The target is a hemerythrin-like domain-containing protein from Actinomycetes. Its site is a largely helical surface, with a nonpolar floor and charged side chains around the rim. The binder is a 65-residue miniprotein with three helices.

Target sequence: MTAPNVSSAKDVVDYLTAQHESIKSLFIETLDAADAETREQAFTRLRTMLAVHETAEEMVVHPRVRRKVEGGTQIADDRLAEEHDAKVQLADIEKLPIDSAEFSKALIHLQAAVLEHAQHEEELEFTALESTLDADELAKLAEAVAVAERIAPTHPHPGVESAAANFAAGPFASMVDRARDALGGFFK

Starting binder: ESRDELFSRLFRLLDSDDAEDFVEILLDYLDAIASSSSSAGARYARDQASILRSRYRDFLRERRR

Here is the predicted structure of the unmutated complex.
């Protein structure tokens, strides 16, 4: 499943809701994978899409909700807490053998949490955005999300509220880790 | 599309308050990366933060003209 295209979306609510459906499909694809190699490929796509989706929301959606929506501080902060918890679970899952029962059980638990989180966004944040922003603002915000997704880190880094996640491309995250290993002894 | 072009495009899509929030959030990410990485990773994060700050100053200057 490829990420939804912003050019085919009417507005930010349509765009993000389509991404929620893609994420749901990627969970199923990962859980149903026939072998470890296929499961690892599906899980990599899932992790990337989750990280990009959540980080773009943190950059340009939740702050807009916090600022413009009545009661928006609590609404946005509850979503940030859910995203933090999901990132912790995802980081723990990455440590498990892809073929293990432990991996599958943990992924099912994460799936339930992410689906509930998506429902909260659709019922609380997206509804509020539709009632607060006009059509042009909603369309511009979709484009802003799409641009932010190209900036957003793709690998989870739990334990930091503003998530010190790496940039959107997995190669960047891997490059930082490799540079740390290669130069780690230099400063000791 | 370069990160320089991405920042410029995003600033055109956001109002001043949203742009300020975006910059603060991304700088927090970059500062955390710089603090937790090797010297090469830290330098890369600091260079990106410098580019972001420069584009934000340009954005603010253009809005005031």
């Amino acid at each position: 499943m490829t990420a939804p295209n912003v050019s085919s979306a009417k507005d930010v609510v349509d765009y993000l809701t389509a991404q929620h459906e893609s994420i749901k499909s990627l969970f199923i694809e990962t859980l149903d994978a026939a072998d470890a190699e296929t499961r690892e490929q599906a899980f990599t796509r899932l992790r990337t899409m989750l990280a990009v989706h959540e980080t773009a929301e943190e950059m340009v959606v939740h702050p807009r909700v916090r600022r413009k929506v009545e009661g928006g501080t609590q609404i946005a902060d509850d979503r940030l807490a859910e995203e933090h918890d999901a990132k912790v679970q995802l980081a723990d899952i990455e440590k498990l053998p892809i073929d293990s029962a432990e991996f599958s059980k943990a992924l099912i638990h994460l799936q339930a949490a992410v689906l509930e989180h998506a429902q909260h966004e659709e019922e609380l944040e997206f509804t509020a955005l539709e009632s607060t922003l006009d059509a042009d603002e909603l369309a511009k915000l979709a484009e802003a999300v799409a641009v932010a997704e190209r900036i957003a880190p793709t690998h989870p880094h739990p334990g930091v509220e503003s998530a010190a996640a790496n940039f959107a491309a997995g190669p960047f995250a891997s490059m930082v880790d490799r540079a740390r290993d290669a130069l780690g002894g230099f400063f000791k | 599309e370069s990160r320089d072009e991405l920042f410029s495009r995003l600033f055109r899509l956001l109002d001043s308050d949203d742009a300020e929030d975006f910059v603060e959030i991304l700088l927090d990410y970059l500062d955390a990366i710089a603090s937790s990485s090797s010297s090469a990773g830290a330098r890369y994060a600091r260079d990106q933060a410098s580019i972001l700050r420069s584009r934000y100053r340009d954005f603010l200057r253009e809005r005031r003209r």

At the outset, the binder's first helix lays leucines and a phenylalanine against the target's Ala144, Val147 and Ile151. Its second helix covers the target's Met59 and offers aspartates to Arg64 and Arg67. Each candidate carries one or more swaps in the binder and is compared with the template, the best design so far. All structures and binding outcomes here are computer predictions, not measurements.

With Tyr44Ser in place, the first candidate is predicted to outbind the starting design. The tyrosine, in the third helix, lies against the target's Phe172 and Met175, whereas serine has no lasting partner. The binder resettles: Leu30 leaves the target's Phe167, Ile33 meets its His157, and Arg3 hydrogen-bonds to the backbone of its Arg150. The benefit may come from this new seating more than from serine itself. This candidate becomes the template.

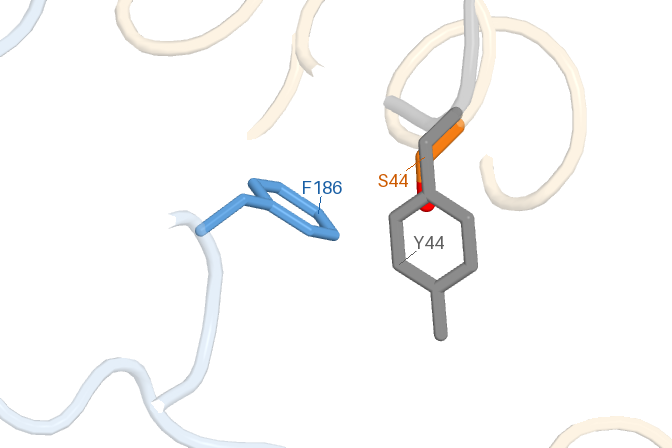
Tyr44Ser near the target's Phe186, with the old side chain gray, the new one orange and target residues blue. These views use one predicted model apiece and draw its polar contacts as dashes; the description keeps to bonds found in a majority of the models.

Relative to the template, Leu6Glu, Leu10Phe, Asp17Met and Asp18Gln greatly weaken the predicted association. No reliable pose emerges. In the template, the leucines cover the target's nonpolar patch around Val147, Asp17 touches its Arg67, and Asp18 forms salt bridges with Arg64 and Arg67. Putting charge on the patch, crowding it and removing acids from the rim could each be costly.

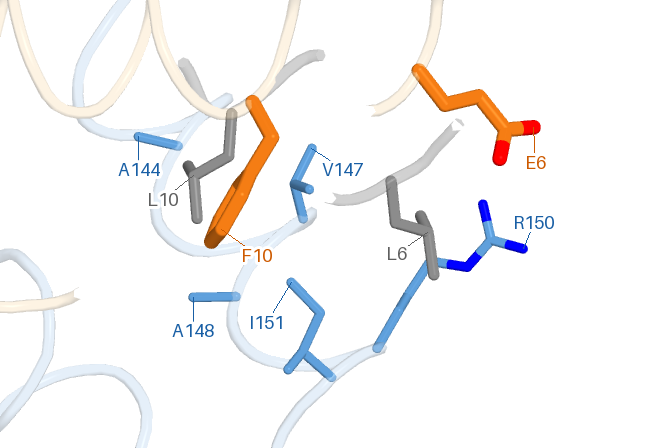
Leu10Phe and Leu6Glu with the target's Ala144, Val147, Ala148, Arg150 and Ile151.

With Glu1Gln, Leu10Met, Leu13Phe and Gln48Asn, computed binding goes down. Met10 extends its reach to the target's Val60, Phe13 adds Lys140 and Val147, and Asn48 grazes His155. Neutral Gln1, however, cannot keep the salt bridge to the target's Arg150, and Arg3 loses its hydrogen bond there. The added packing apparently fails to repay the polar losses.

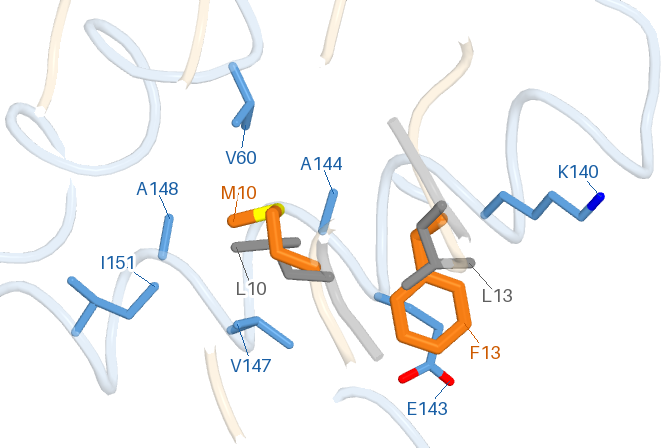
Leu10Met and Leu13Phe with the target's Val60, Lys140, Ala144 and Val147.

For Arg3Leu, Leu6Ile, Asp15Asn and Ser37Pro, the prediction is a large loss of affinity. Leu3 rests on the target's Ile151 but has no side-chain donor for the backbone of Arg150. Ile6, branched closer to the main chain than leucine, keeps Ile151 while losing Val147 and Arg150. The two loop swaps make little or no contact, and Asp18 loses its bridge to the target's Arg67. A poorer fit of the first helix is a plausible cause.

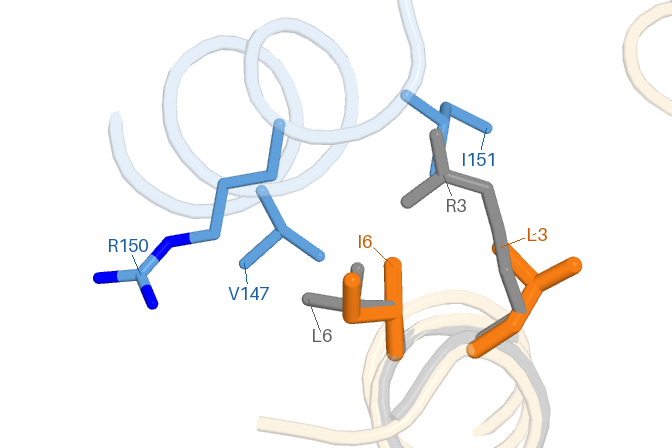
Leu6Ile and Arg3Leu with the target's Val147, Arg150 and Ile151.

The model estimates that Leu6Ile, Phe7Tyr, Ser38Lys and Ser44Pro sharply diminish binding. Again Ile6 holds only the target's Ile151. Tyr7, bearing a hydroxyl that is costly to bury, leaves Ile151 and merely brushes Pro171. Pro44 meets the target's Phe172, and Lys38 finds no partner. The repeat casts suspicion on isoleucine at position 6 without isolating it.

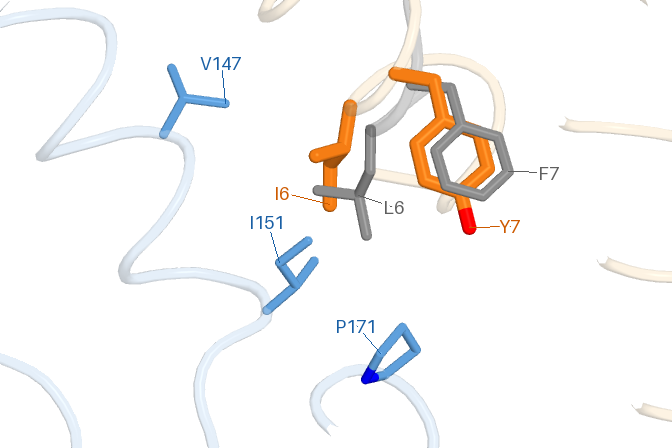
Leu6Ile and Phe7Tyr with the target's Val147, Ile151 and Pro171.

With Tyr29Lys, Ser35Arg, Ser44Tyr and Asp58Glu, the binder is expected to roughly match the template. Tyr29, in the second helix, lies against the target's Thr55, Pro153, His157 and Val160 and hydrogen-bonds to its Glu58 and Lys87. Lysine keeps Thr55 and forms a salt bridge with the target's Glu58, perhaps offsetting both the lost ring and the loss of Arg3's hydrogen bond. The other swapped residues, including the restored Tyr44, stay clear of the target. The template is unchanged.

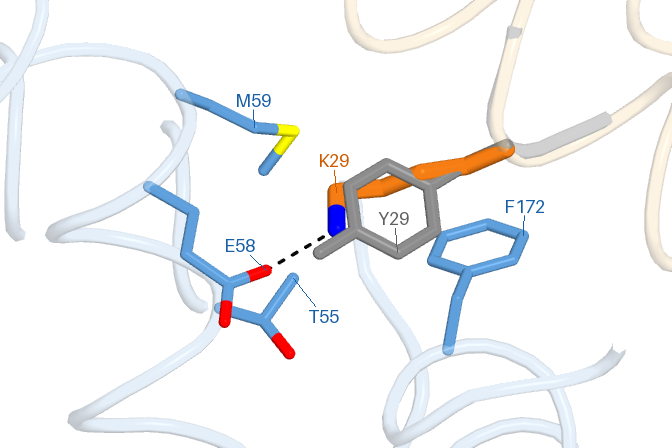
Tyr29Lys with the target's Thr55, Glu58, Met59 and Phe172.

Against the same template, Arg3Asn, Tyr29Lys, Ser35Arg and Ser50Arg weaken the modelled association. Lys29 again pairs with the target's Glu58, but now sits near the like charge of its Lys87. The shorter Asn3 loses touch with the target, and neither new arginine engages it. Phe22 and Leu26 both slip off the target's Ile151, so repulsion and looser packing may share the blame.

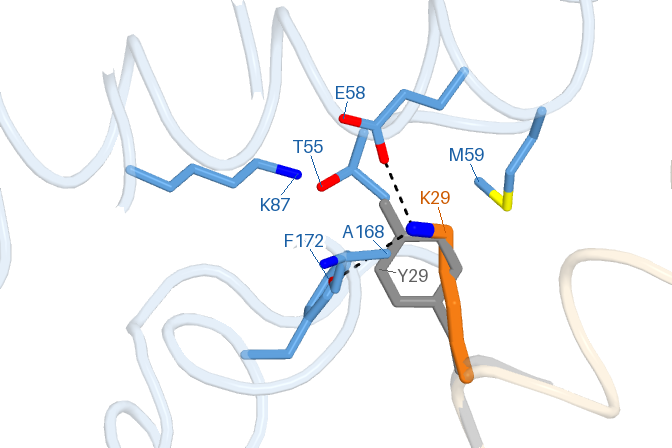
Tyr29Lys with the target's Thr55, Glu58, Met59 and Lys87.

Given Leu10Val, Asp21Glu, Glu24Ser and Ala45Gln, predicted binding drops steeply. The binder cannot be placed with confidence. Valine may be too short to cover the target's Ala144, Val147 and Ala148 as Leu10 does. Glu21 keeps the charge of Asp21 but lengthens a side chain already fitted against the target's Pro63 and Arg67. Positions 24 and 45 have no regular partners in the template.

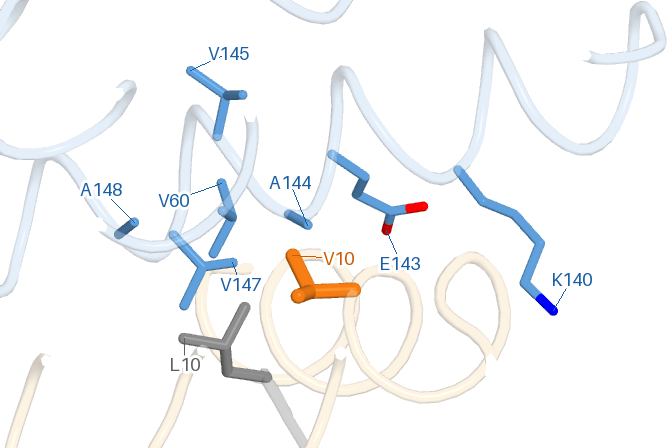
Leu10Val with the target's Val60, Ala144, Val147 and Ala148.

The forecast for Glu1Arg, Arg3Tyr, Ser38Pro and Gln48Tyr is lower affinity. Both the salt bridge from position 1 and the hydrogen bond from position 3 to the target's Arg150 disappear, and neither replacement finds another partner. Pro38 stays out of contact, while Tyr48 only skims the target's Ile151. The result suggests that the start of the binder benefits from complementing Arg150.

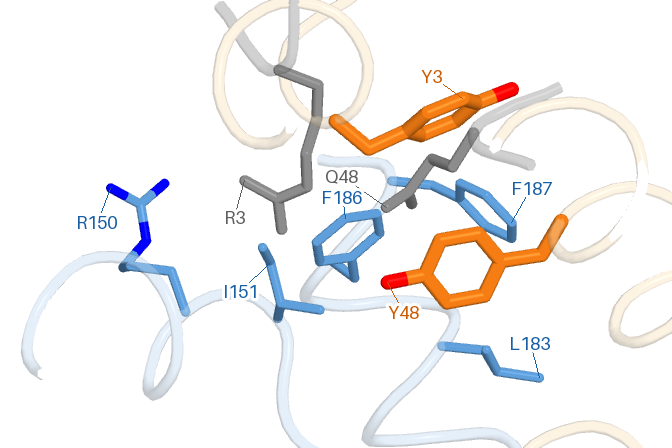
Arg3Tyr and Gln48Tyr with the target's Arg150, Ile151, Phe186 and Phe187.

By the model's estimate, Leu14Tyr, Asp17Tyr, Leu26Phe and Ser36Trp greatly reduce binding. No dependable pose remains. In the template, Leu14 touches the target's Val60, Asp17 its Arg67, Leu26 its Met59 and Ile151, and Ser36 its Asp181. Every swap puts a larger aromatic group where a smaller side chain already makes contact, so crowding is a reasonable guess.

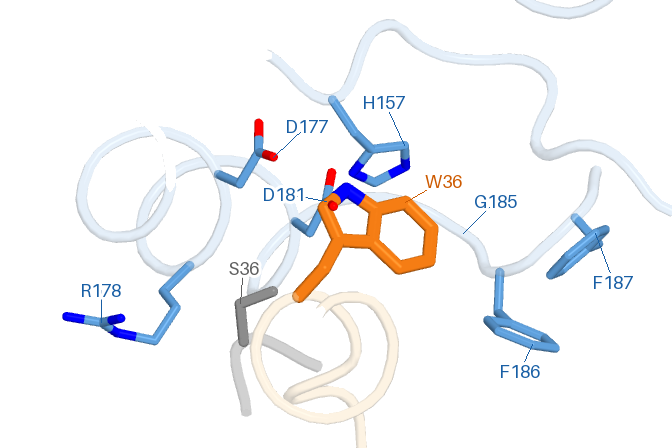
Ser36Trp with the target's His157, Asp177, Arg178 and Asp181.

Carrying Glu1Tyr, Asp18Glu, Phe22Lys and Ser36Ala, the binder is predicted to fall far short of the template. Its position on the target becomes uncertain. Phe22Lys is the chief suspect, because it puts a charge where a ring lies against the target's Met59 and Ile151. Tyr1 also removes the acid facing the target's Arg150, and Glu18 alters the reach toward Arg64 and Arg67.

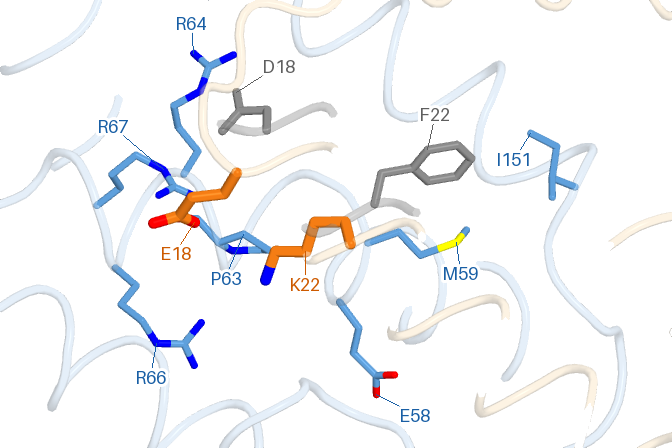
Phe22Lys and Asp18Glu with the target's Met59, Arg64, Arg67 and Ile151.

Compared with the template, Asp21Lys, Ile25Met, Ser35Ala and Ser36Asp severely weaken the computed association. No convincing complex forms. Lys21 would face the target's Arg67 with a like charge where there was a salt bridge, and Asp36 could similarly repel its Asp181. Met25 changes the shape presented to the target's Met59, but these effects cannot be separated.

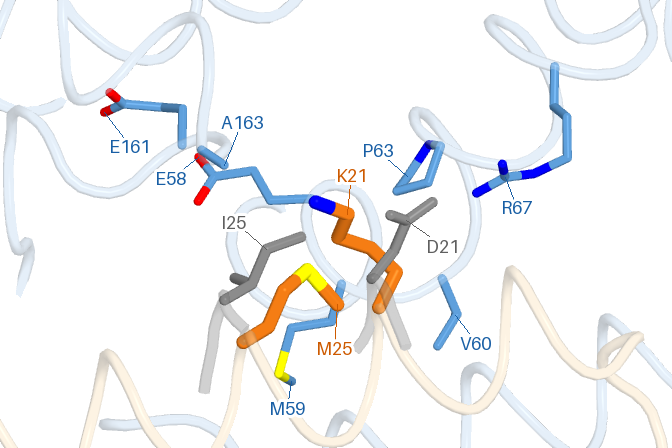
Ile25Met and Asp21Lys with the target's Met59, Pro63 and Arg67.

With Glu24Arg alone, predicted binding goes down. Neither side chain holds a contact with the target, although the pose moves and Tyr29 loses its hydrogen bond to the target's Lys87. The contacts explain little here. Removing negative charge from a helix that approaches the target's arginines may matter even at a distance.

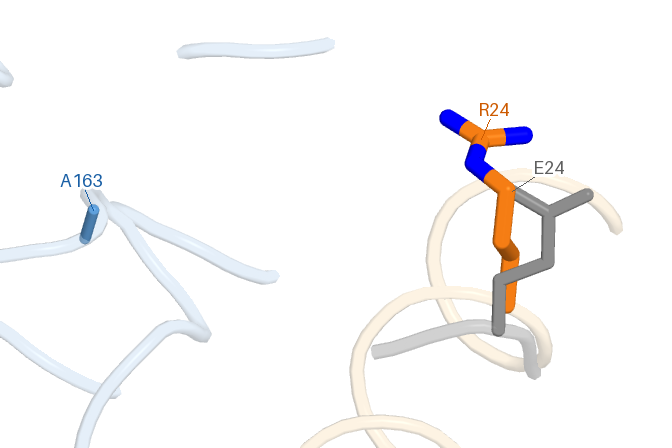
Glu24Arg near the target's Ala163.

For Leu10Met, Tyr29His, Ala32Glu and Ser36Thr, the prediction is higher affinity. Flexible Met10 keeps leucine's contacts with the target's Ala144, Val147 and Ala148 and adds Val60, which Leu14 relinquishes. His29 only grazes the target's Thr55 and Glu58, Glu32 has no partner, and Thr36 leaves its Asp181. The contacts do not readily explain the gain, and methionine cannot take sole credit, having also appeared in a candidate that fared worse. All four swaps pass into the new template.

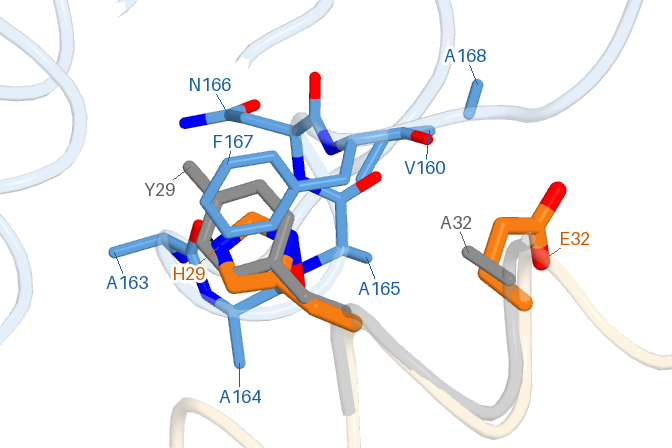
Tyr29His and Ala32Glu with the target's Val160, Ala163, Ala164 and Phe167.

The model estimates that Asp17Pro by itself drastically diminishes binding. No trustworthy pose is found. Asp17 opens the second helix and lies against the target's Arg67. Proline removes the negative charge and constrains the backbone. Since the earlier methionine and tyrosine here also accompanied large losses, the aspartate itself probably matters, through attraction to the arginine or by stabilizing the start of the helix.

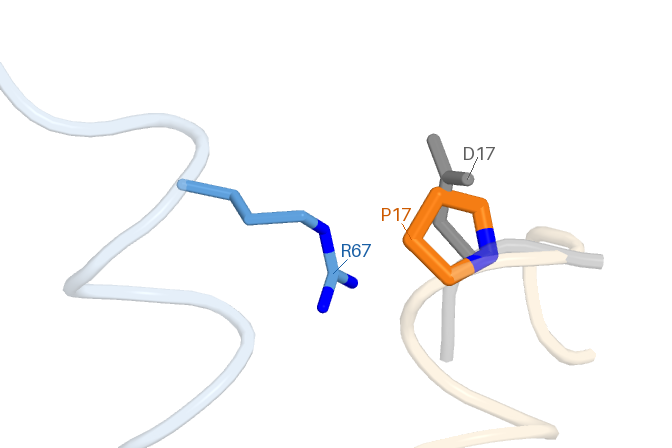
Asp17Pro beside the target's Arg67.

With Leu6Tyr, Asp18Glu, His29Glu and Glu32Met, the binder is expected to underperform the template by a wide margin. It has no well-defined pose. Tyrosine may be too bulky for the place Leu6 fills against the target's Arg150 and Ile151. Glu18 could misalign the bridges to the target's Arg64 and Arg67, and Glu29 would bring an acid near its Glu58.

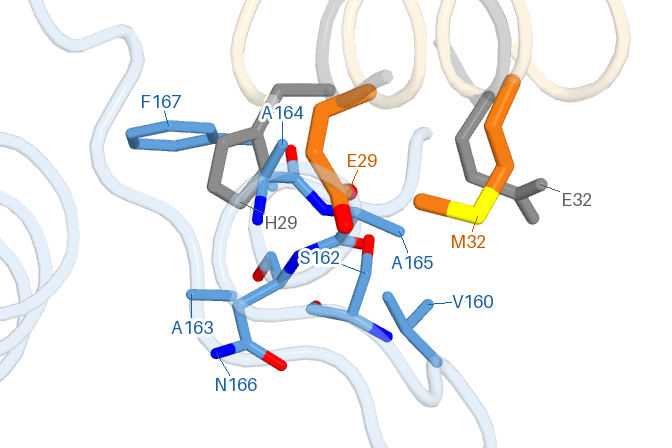
His29Glu and Glu32Met with the target's Val160, Ala163, Ala164 and Phe167.

Relative to the template, Arg3Val, Asp17Tyr, Asp18Trp and His29Leu greatly weaken the predicted association. The placement is again unreliable. Valine cannot reproduce Arg3's hydrogen bonds to the backbone of the target's Arg150 and Ile151, and aromatic rings replace acids facing its Arg64 and Arg67. These losses probably outweigh any change at the lightly engaged position 29.

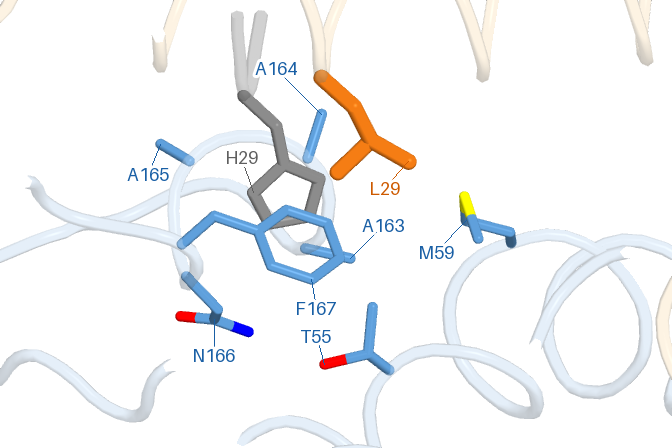
His29Leu with the target's Thr55, Met59, Ala164 and Phe167.

With Arg65Gln, computed binding stays about the same. The pose shifts, but neither side chain at the binder's C-terminus engages the target, which is consistent with the lack of effect. The template stands.

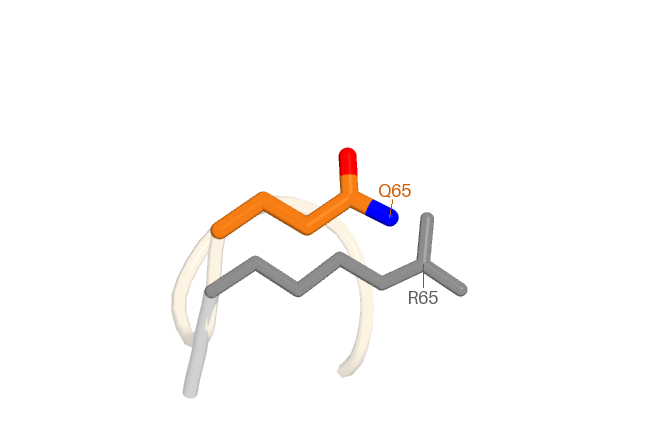
Arg65Gln, with no target residue near enough to be drawn.

The best design overall therefore carries Leu10Met, Tyr29His, Ala32Glu, Ser36Thr and Tyr44Ser. It is predicted to bind better than the starting design, and its interface is modelled with confidence.

Final binder: ESRDELFSRMFRLLDSDDAEDFVEILLDHLDEIASTSSSAGARSARDQASILRSRYRDFLRERRR

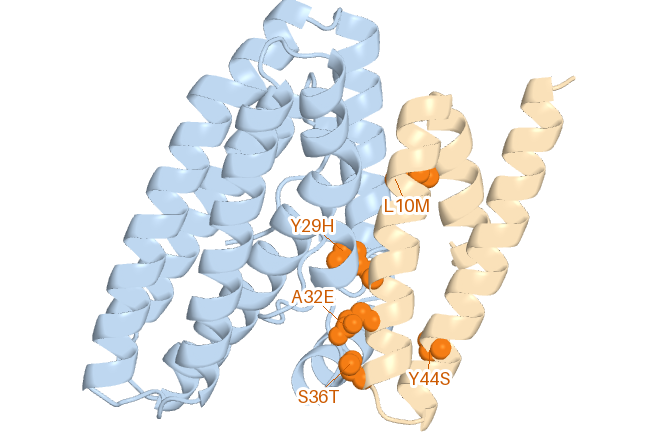
The whole final complex, with the target pale blue, the binder pale orange and the side chains that differ from the start as orange spheres.

The predictions favor a binder whose first two helices cover the target's nonpolar floor with closely fitted side chains. Leu6, Phe7, Phe22 and Leu26 gather around the target's Ile151, with Phe22, Ile25 and Leu26 covering its Met59. Position 10 suits leucine or methionine over the target's Ala144, Val147 and Ala148, supported by Leu13. At the rim, the favored pattern is aspartate at 17, 18 and 21 for the target's Arg64 and Arg67, glutamate at 1 for its Arg150, and arginine at 3 for the neighboring backbone. Position 29 need not be a large aromatic, and position 44 need not touch the target at all.

The changes to avoid, on these predictions, are proline at 17 and arginine at 24, each unfavorable alone. Evidence from combined swaps, which is less certain, also argues against charges on the nonpolar floor, larger rings at already fitted positions, isoleucine at 6, valine at 10, and removing or lengthening the aspartates that face the target's arginines.